# Tuning a nanobody against a Camelimonas AlpA family transcriptional regulator

Target, an AlpA family transcriptional regulator from Camelimonas: MNHYEKIPQTKSERDVSAPACGAYAVRLPEAMRRTGLGRSTLYRAIAAGSLRSIKVGKCRLFRITDIEAFLEGSANG

Starting nanobody, numbered sequentially along the chain: QVQLVETGGGLVQPGGSLRLSCAASGFDFRYYLMGWARQVPGKGLEWVSYIDPLNETDYQDSVKGRFTISRDNAKSTVYLQMNSLKPEDTAVYYCATSDDGYYGYPAFDSWGQGTQVTVSS

Co-folded model of the target and the binder:
């Protein structure tokens, strides 16, 4: 760890980082669009433990990998 | 269309209690986050509390332990029980809803007309 890391603000305050593998997460409307599933279905899946979500600050997010795992589990059968 | 109608505001002495109600219609209430915000005189609009479809709740620090949010899905109504009221709680209280699970003023999509709460000797 070097001292350059502790000064996060720069002249360009739009911090557009390149995506990392598995770092993408989306909010509920995009999760609905990506899965083709409705609001009630996703909330029931969260409640049942079959769809993982995370809270970052005051925002509920769904990692893309967790959405994919949910869909793969639902397709089994 | 979304409609949110707040009731229960009024004048109360410091230390008193009020219960606000918000009747909702025009959407499937069971699967939307509901919340309360307030416009404090001389200040901007600030978030107070929310409750989501999983019954998870949170509160602004200044009201924790004094305010309780709840919902009744059968009546499509959200409540805010306000206890131990202080003069600084004087505000217009708005019921609000969000379609994406982000909480706070910028994320609320629909708002009621508000109800006045005045805490004064």

All structures and binding effects here are model predictions, so experiments might show something different.

## CDR2 and CDR3 at the target's helix and basic residues

The first mutant was L54F+D58E+G101D. In the starting nanobody, Leu54 lay against the target's helical residues Tyr43, Ile46 and Ala47, Asp58 formed a salt bridge with target Lys58, and Gly101 grazed target Lys58, Cys59 and Arg60. The combination was predicted to weaken binding greatly, so the start remained the running best. No reliable pose emerged. Phenylalanine may have been too bulky for the helix surface, or the longer glutamate may have misplaced its charge.

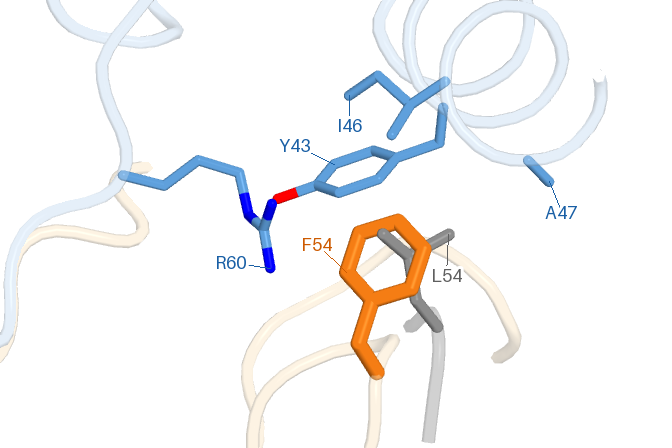
L54F beside target Tyr43, Ile46, Ala47 and Arg60, with the old side chain in gray, the new one in orange and target residues in blue. These views use one predicted model apiece and draw its polar contacts as dashes; the text goes by what most predictions agree on, which may be fewer bonds.

D99S+D100G+Y103G changed CDR3. Asp99 made a backbone hydrogen bond to target Arg39, Asp100 paired with target Arg27 and touched Pro29, and Tyr103 rested on target Lys58, their backbones hydrogen-bonded. This mutant was expected to be a weaker binder. Ser99 kept the backbone bond, but Gly100 had no lasting contact and Gly103 only brushed target Cys59. The pose shifted, and binder Tyr31 lost its bond to target Arg39. The glycines probably removed anchors while loosening the loop.

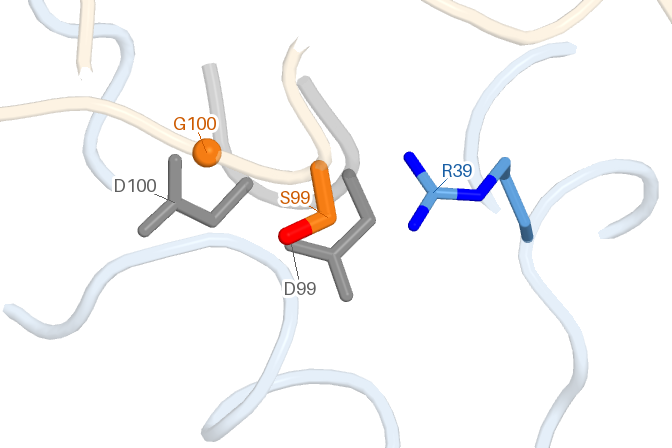
D100G and D99S with target Arg39, the old binder overlaid on the new pose.

## CDR1 and neighboring loops around target Arg39 and Tyr43

In Y31H+D52Q+Y102Q, the outgoing Tyr31 had covered target Arg39, Ser40 and Tyr43, with a backbone hydrogen bond to Arg39. Binder Asp52 had formed a salt bridge with target Arg60, and Tyr102 had touched target Cys59. The set was predicted to be very damaging, and the nanobody could not be placed with confidence. Neutralizing the partner of Arg60 was one plausible cause.

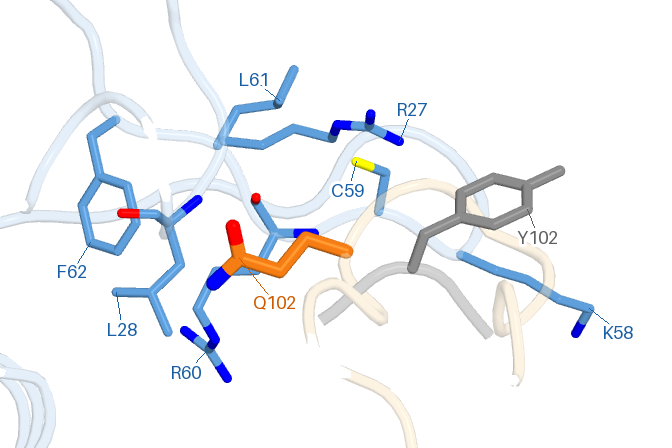
Y102Q near target Arg27, Lys58, Cys59 and Arg60, overlaid on the earlier pose.

Next came Y32F+L54M+G101E. Tyr32 leaned on target Arg39, Leu54 sat on the helix patch around target Ile46, and Gly101 skimmed target Lys58 through Arg60. These substitutions were predicted to weaken binding. With no dependable pose, contacts could not explain why, although methionine and glutamate are flexible and can be costly to fix in place.

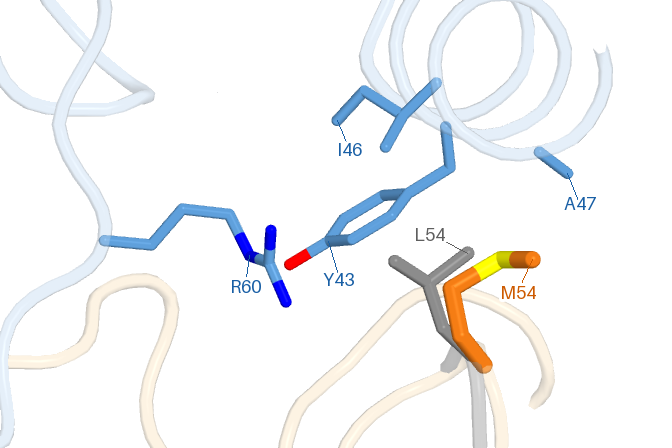
L54M with target Tyr43, Ile46, Ala47 and Arg60, overlaid on the earlier pose.

Y31D+Y32H+P53L replaced both CDR1 tyrosines lying against target Arg39, along with Pro53, which contacted target Tyr43. The result was expected to be a much weaker binder, and its position on the target was uncertain. Smaller, more polar CDR1 residues may have covered the helix poorly, while losing proline may have relaxed CDR2.

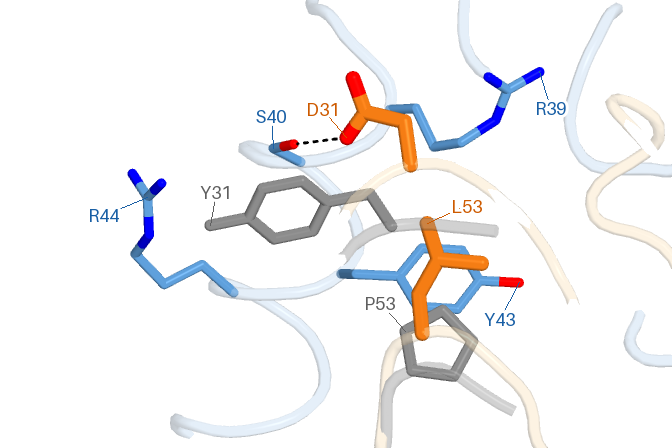
Y31D and P53L with target Arg39, Ser40, Tyr43 and Arg44.

Y31R+Y32F+D99G centered on target Arg39, which touched both tyrosines and took backbone hydrogen bonds from binder Tyr31 and Asp99. The change was predicted to be very harmful. No trustworthy complex was obtained, but an arginine placed beside Arg39 could have been repelled, and glycine could have made CDR3 too mobile.

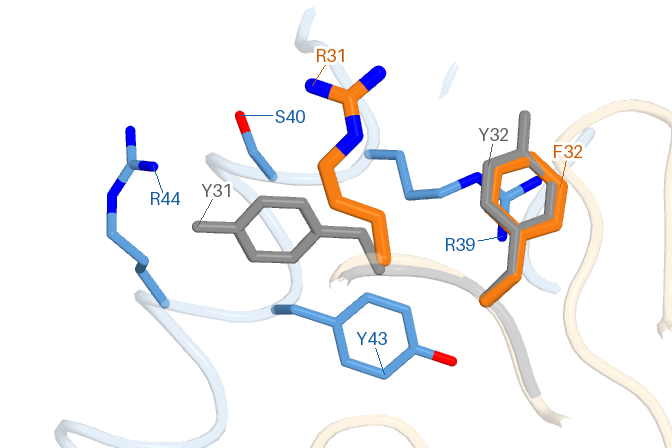
Y31R and Y32F near target Arg39, Ser40, Tyr43 and Arg44, overlaid on the earlier pose.

## The loops along target Lys55 to Arg60

P53L+G101L+Y103F altered the proline on target Tyr43, the glycine lightly touching target Lys58 through Arg60, and the tyrosine held against Lys58 by packing and a backbone bond. It was predicted to weaken binding sharply, and no clear pose was found. Phenylalanine can make the same backbone bond as tyrosine, so the added bulk of the leucines seemed a likelier cause, though none of the substitutions was tested alone.

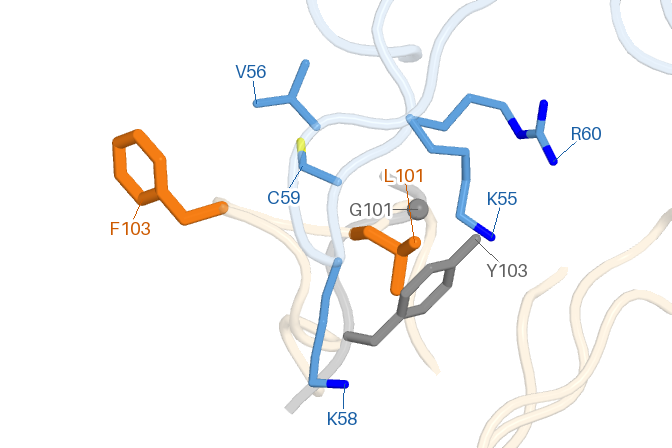
Y103F and G101L with target Lys55, Lys58, Cys59 and Arg60, overlaid on the earlier pose.

L54I+G101D+P106D involved Leu54 on target Tyr43, Ile46 and Ala47, the lightly engaged Gly101, and Pro106, which had no persistent target contact. This mutant was expected to be a stronger binder and became the running best.

In a shifted pose, Asp101 hydrogen-bonded to target Tyr43 and settled against target Arg60, making both a salt bridge and a bond between the backbones. Ile54 retained target Ile46 and Ala47, Asp100 gained packing on target Arg27, and Asp106 stayed out of steady contact. A short acid seemed well suited to this basic site. However, G101D had also been in the first mutant, so any benefit apparently depended on the accompanying substitutions.

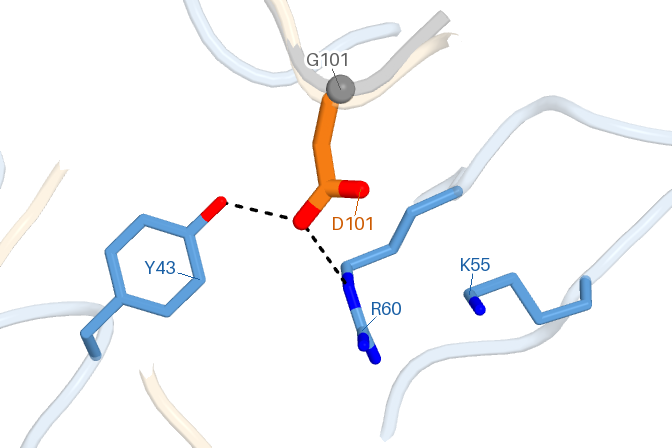
G101D with target Tyr43, Lys55 and Arg60.

On that new background, Y50L+Y102S replaced Tyr50, hydrogen-bonded to target Lys55, and Tyr102, which now lay across target Lys58 and Cys59. The pair was predicted to be highly damaging. Leu50, lacking a hydroxyl, made no stable contact, while Ser102 touched and hydrogen-bonded to target Arg27. That new bond apparently could not replace what the tyrosines had supplied.

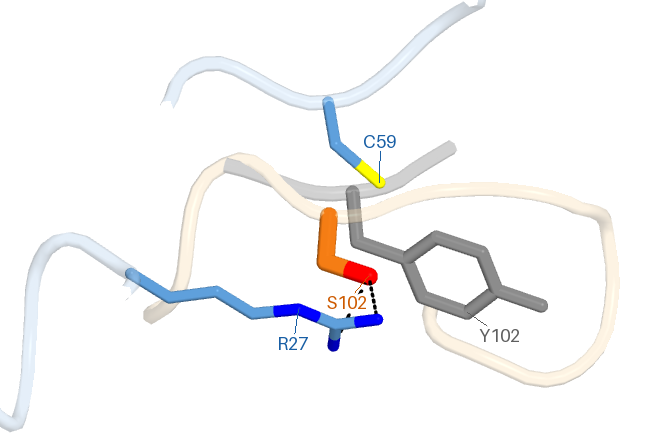
Y102S with target Arg27 and Cys59, the old binder overlaid on the new pose.

D52V+S98D+Y103S exchanged the aspartate paired with target Arg60, a serine just reaching target Arg39, and the tyrosine on target Lys58. A far weaker binder was expected, with no settled binding mode. An acid at position 98 presumably could not make up for losing both the CDR2 charge and the aromatic ring.

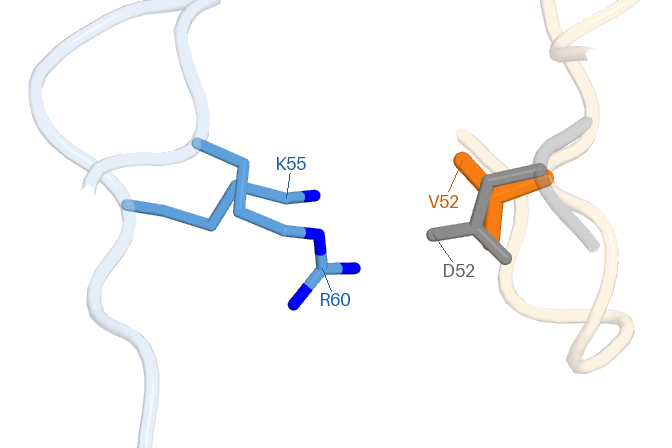
D52V near target Lys55 and Arg60, overlaid on the earlier pose.

## CDR3 at target Arg27 and Pro29

Y31K+D100I+Y102M spanned the site: Tyr31 contacted target Arg39, Ser40 and Tyr43, Asp100 engaged target Arg27 and Pro29, and Tyr102 covered target Lys58 and Cys59. Together the substitutions were predicted to be very harmful. The pose was unresolved, but adding a lysine while removing an acid probably suited this arginine-rich surface poorly.

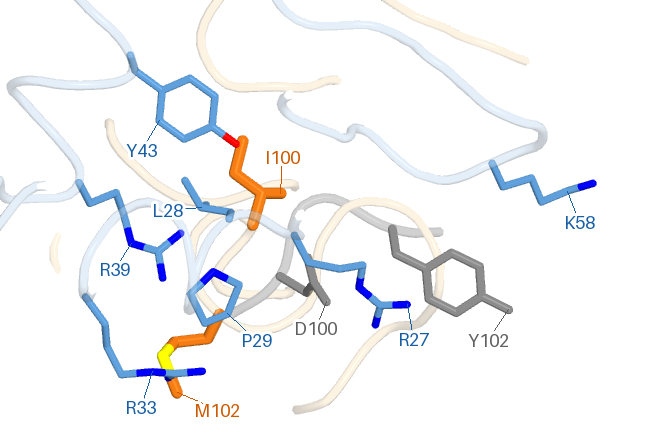
Y102M and D100I with target Arg27, Pro29, Arg39 and Lys58, overlaid on the earlier pose.

Y50V+D100S+G104A changed the hydrogen-bond partner of target Lys55, the salt-bridge partner of target Arg27, and a glycine grazing target Lys58. It was predicted to weaken binding substantially. Val50 lost steady contact, and Ser100 kept only target Pro29. As the pose moved, binder Asp101 gave up its interactions with target Arg60, instead pairing with target Arg39 and resting on Tyr43. Removing polar anchors thus seemed to disturb even residues that had not been changed.

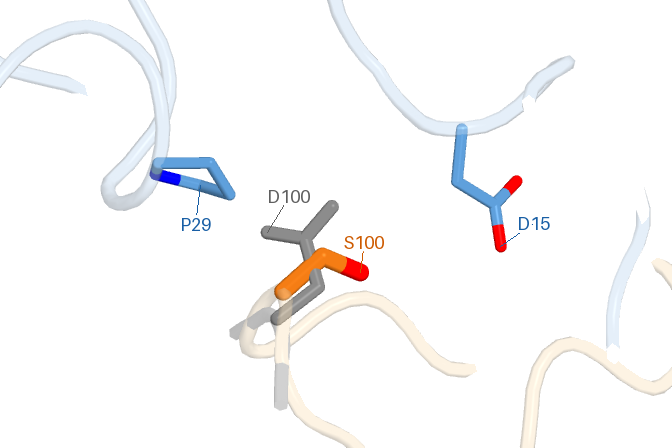
D100S with target Asp15 and Pro29, the old binder overlaid on the new pose.

## Around target Tyr43 and Arg60

Before D52I+P53D+D101R, both aspartates formed salt bridges with target Arg60, and Pro53 and Asp101 contacted target Tyr43. The mutant was expected to be a much weaker binder. It had no convincing pose, plausibly because Arg60 had lost those acidic partners and now faced a like charge.

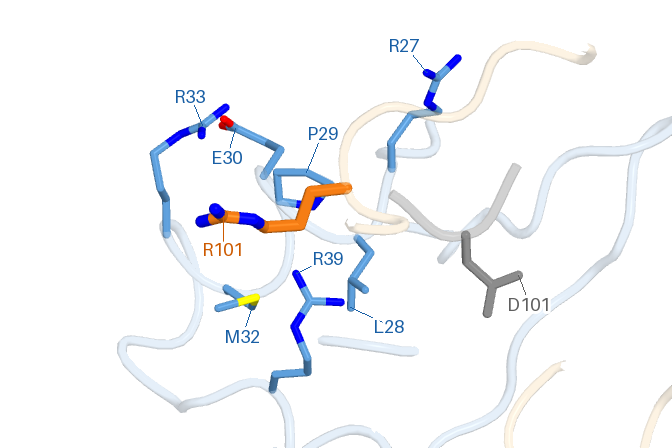
D101R with target Arg27, Pro29, Arg33 and Arg39, overlaid on the earlier pose.

P53D+Y102D put acids in place of the proline on target Tyr43 and the tyrosine on target Lys58 and Cys59. This was predicted to be severely damaging, and no reliable contacts could be assigned. Even against a basic target, these positions seemed to need ring packing more than negative charge.

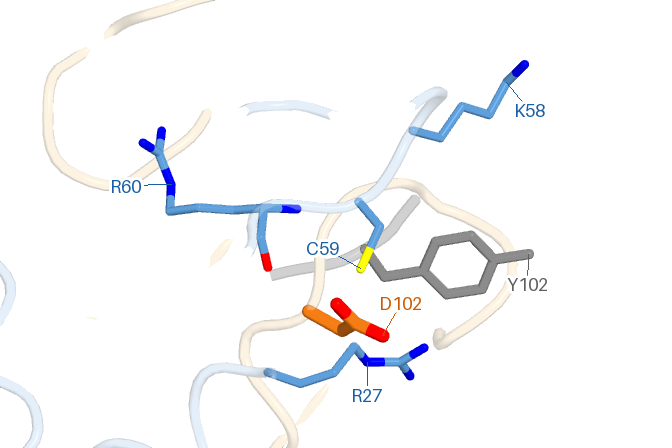
Y102D near target Arg27, Lys58, Cys59 and Arg60, overlaid on the earlier pose.

Y32N+D52W+P53V replaced residues contacting target Arg39, Arg60 and Tyr43, respectively. The trio was predicted to weaken binding greatly and left the binding mode uncertain. Tryptophan could not reproduce the salt bridge and may have crowded CDR2, though the other substitutions could also have contributed.

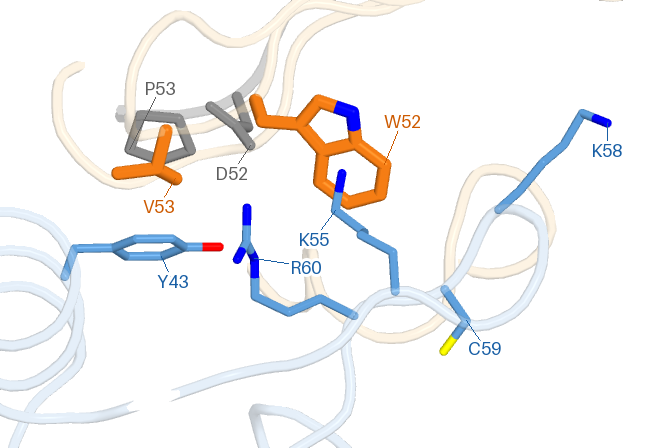
D52W and P53V with target Tyr43, Lys55 and Arg60, overlaid on the earlier pose.

D101P+Y103Q changed the residues whose backbones bonded to those of target Arg60 and Lys58, with Asp101 also reaching target Tyr43. The pair was predicted to be very harmful, without a credible pose. Proline has neither a backbone NH nor a charge, which probably made it a poor replacement for Asp101.

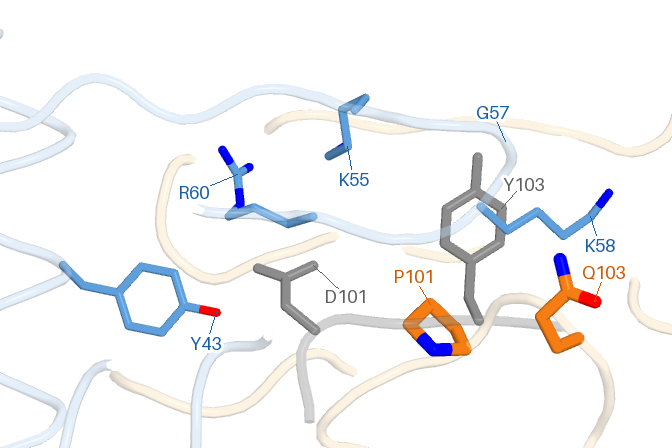
D101P and Y103Q with target Tyr43, Lys55, Lys58 and Arg60, overlaid on the earlier pose.

## The flanks at target Arg39 and Lys58

In Y31L+Y105V+A107G, only Tyr31 had been in steady contact, at target Arg39, Ser40 and Tyr43. The combination was predicted to be advantageous and was carried forward as the running best.

Leu31 kept the backbone bond to target Arg39 and the packing against Arg39 and Ser40, so an aromatic ring appeared unnecessary there. The pose shifted, bringing binder Ile54 onto target Tyr43. Gly107 brushed target Lys11, and binder Asp109 gained a salt bridge with that lysine. The smaller side chains may have let the nanobody seat better, but no single substitution could be credited.

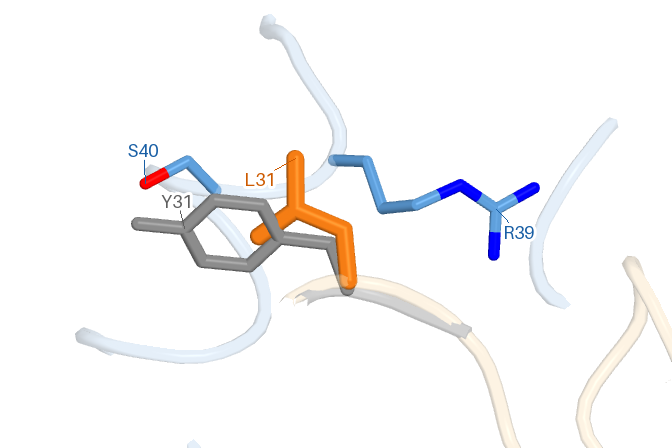
Y31L with target Arg39 and Ser40, the old binder overlaid on the new pose.

D99Y+G104D followed. Asp99 offered only its backbone bond to target Arg39, and Gly104 scarcely reached target Lys58. The pair was predicted to strengthen binding and joined the running best. Tyr99 preserved the bond while packing against target Pro29 and Arg39. Asp104 lay against target Lys58, which binder Tyr102 no longer covered. The new ring probably buried more surface, and the acid may have benefited from the nearby lysine, although no salt bridge appeared between them.

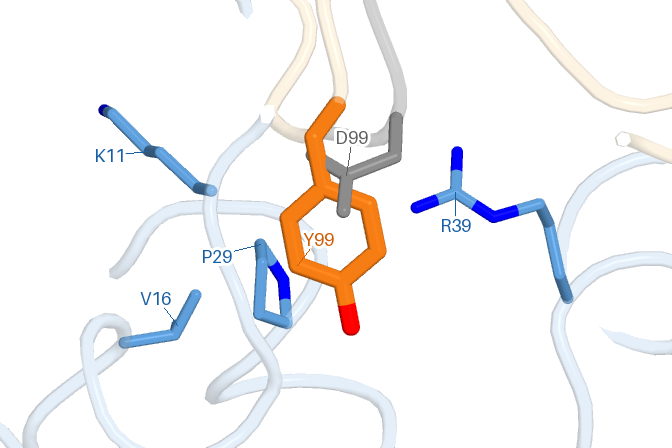
D99Y with target Lys11, Val16, Pro29 and Arg39.

Y103M+D104T changed neighbors that both rested on target Lys58, Tyr103 also bonding to its backbone. This mutant was expected to be a far weaker binder. Yet Met103 kept the backbone bond and touched target Lys55, Lys58 and Arg60, while Thr104 still met Lys58. The contacts did not explain the drop, though the missing ring or negative charge might have mattered.

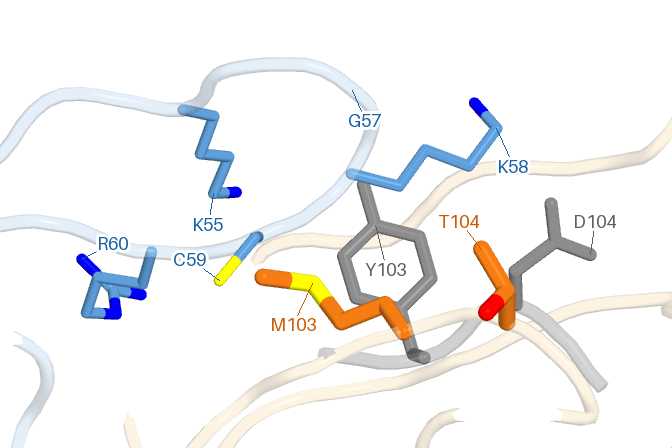
Y103M and D104T with target Lys55, Gly57, Lys58, Cys59 and Arg60.

## The whole interface

The overall best design carried Y31L+L54I+D99Y+G101D+G104D+Y105V+P106D+A107G. It was expected to be a much stronger binder than the start, and its interface was modelled with confidence.

Final sequence: QVQLVETGGGLVQPGGSLRLSCAASGFDFRLYLMGWARQVPGKGLEWVSYIDPINETDYQDSVKGRFTISRDNAKSTVYLQMNSLKPEDTAVYYCATSYDDYYDVDGFDSWGQGTQVTVSS

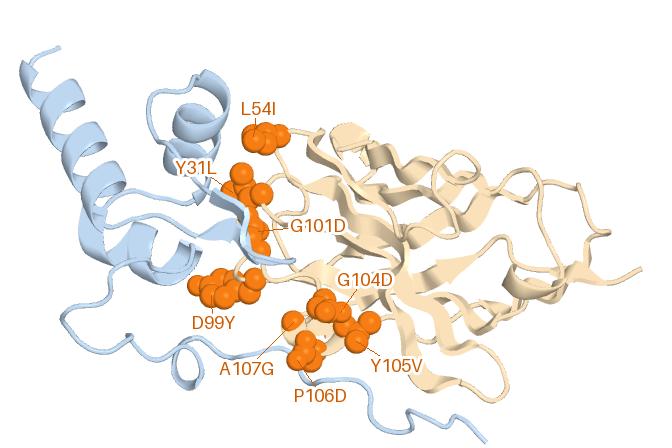
The final complex, with the target in pale blue, the binder in pale orange and side chains that differ from the start as orange spheres.

The predictions favored precisely placed acids against this basic surface: binder Asp52 and Glu56 at target Lys55 and Arg60, Asp100 at target Arg27, and Asp101 at target Arg60 and Tyr43. Binder Tyr50 added a hydrogen bond to target Lys55. Backbone bonds tied binder positions 31 and 99 to target Arg39, position 101 to Arg60, and position 103 to Lys58.

Around those polar contacts, they favored close packing. Binder Leu31, Tyr32, Pro53 and Ile54 covered the target helix from Arg39 to Ala47. Tyrosines suited binder position 99, against target Pro29 and Arg39, and position 102, against target Arg27 and Cys59. Binder Tyr103, Asp104 and framework Trp47 surrounded target Lys58.

Because substitutions always came in groups, preferences at individual positions remained inferences. Within that limit, the predictions argued against putting positive charge at binder positions 31 or 101, removing the acids at 52, 100 or 101, replacing Pro53, or giving up the tyrosines at 32, 50, 102 and 103.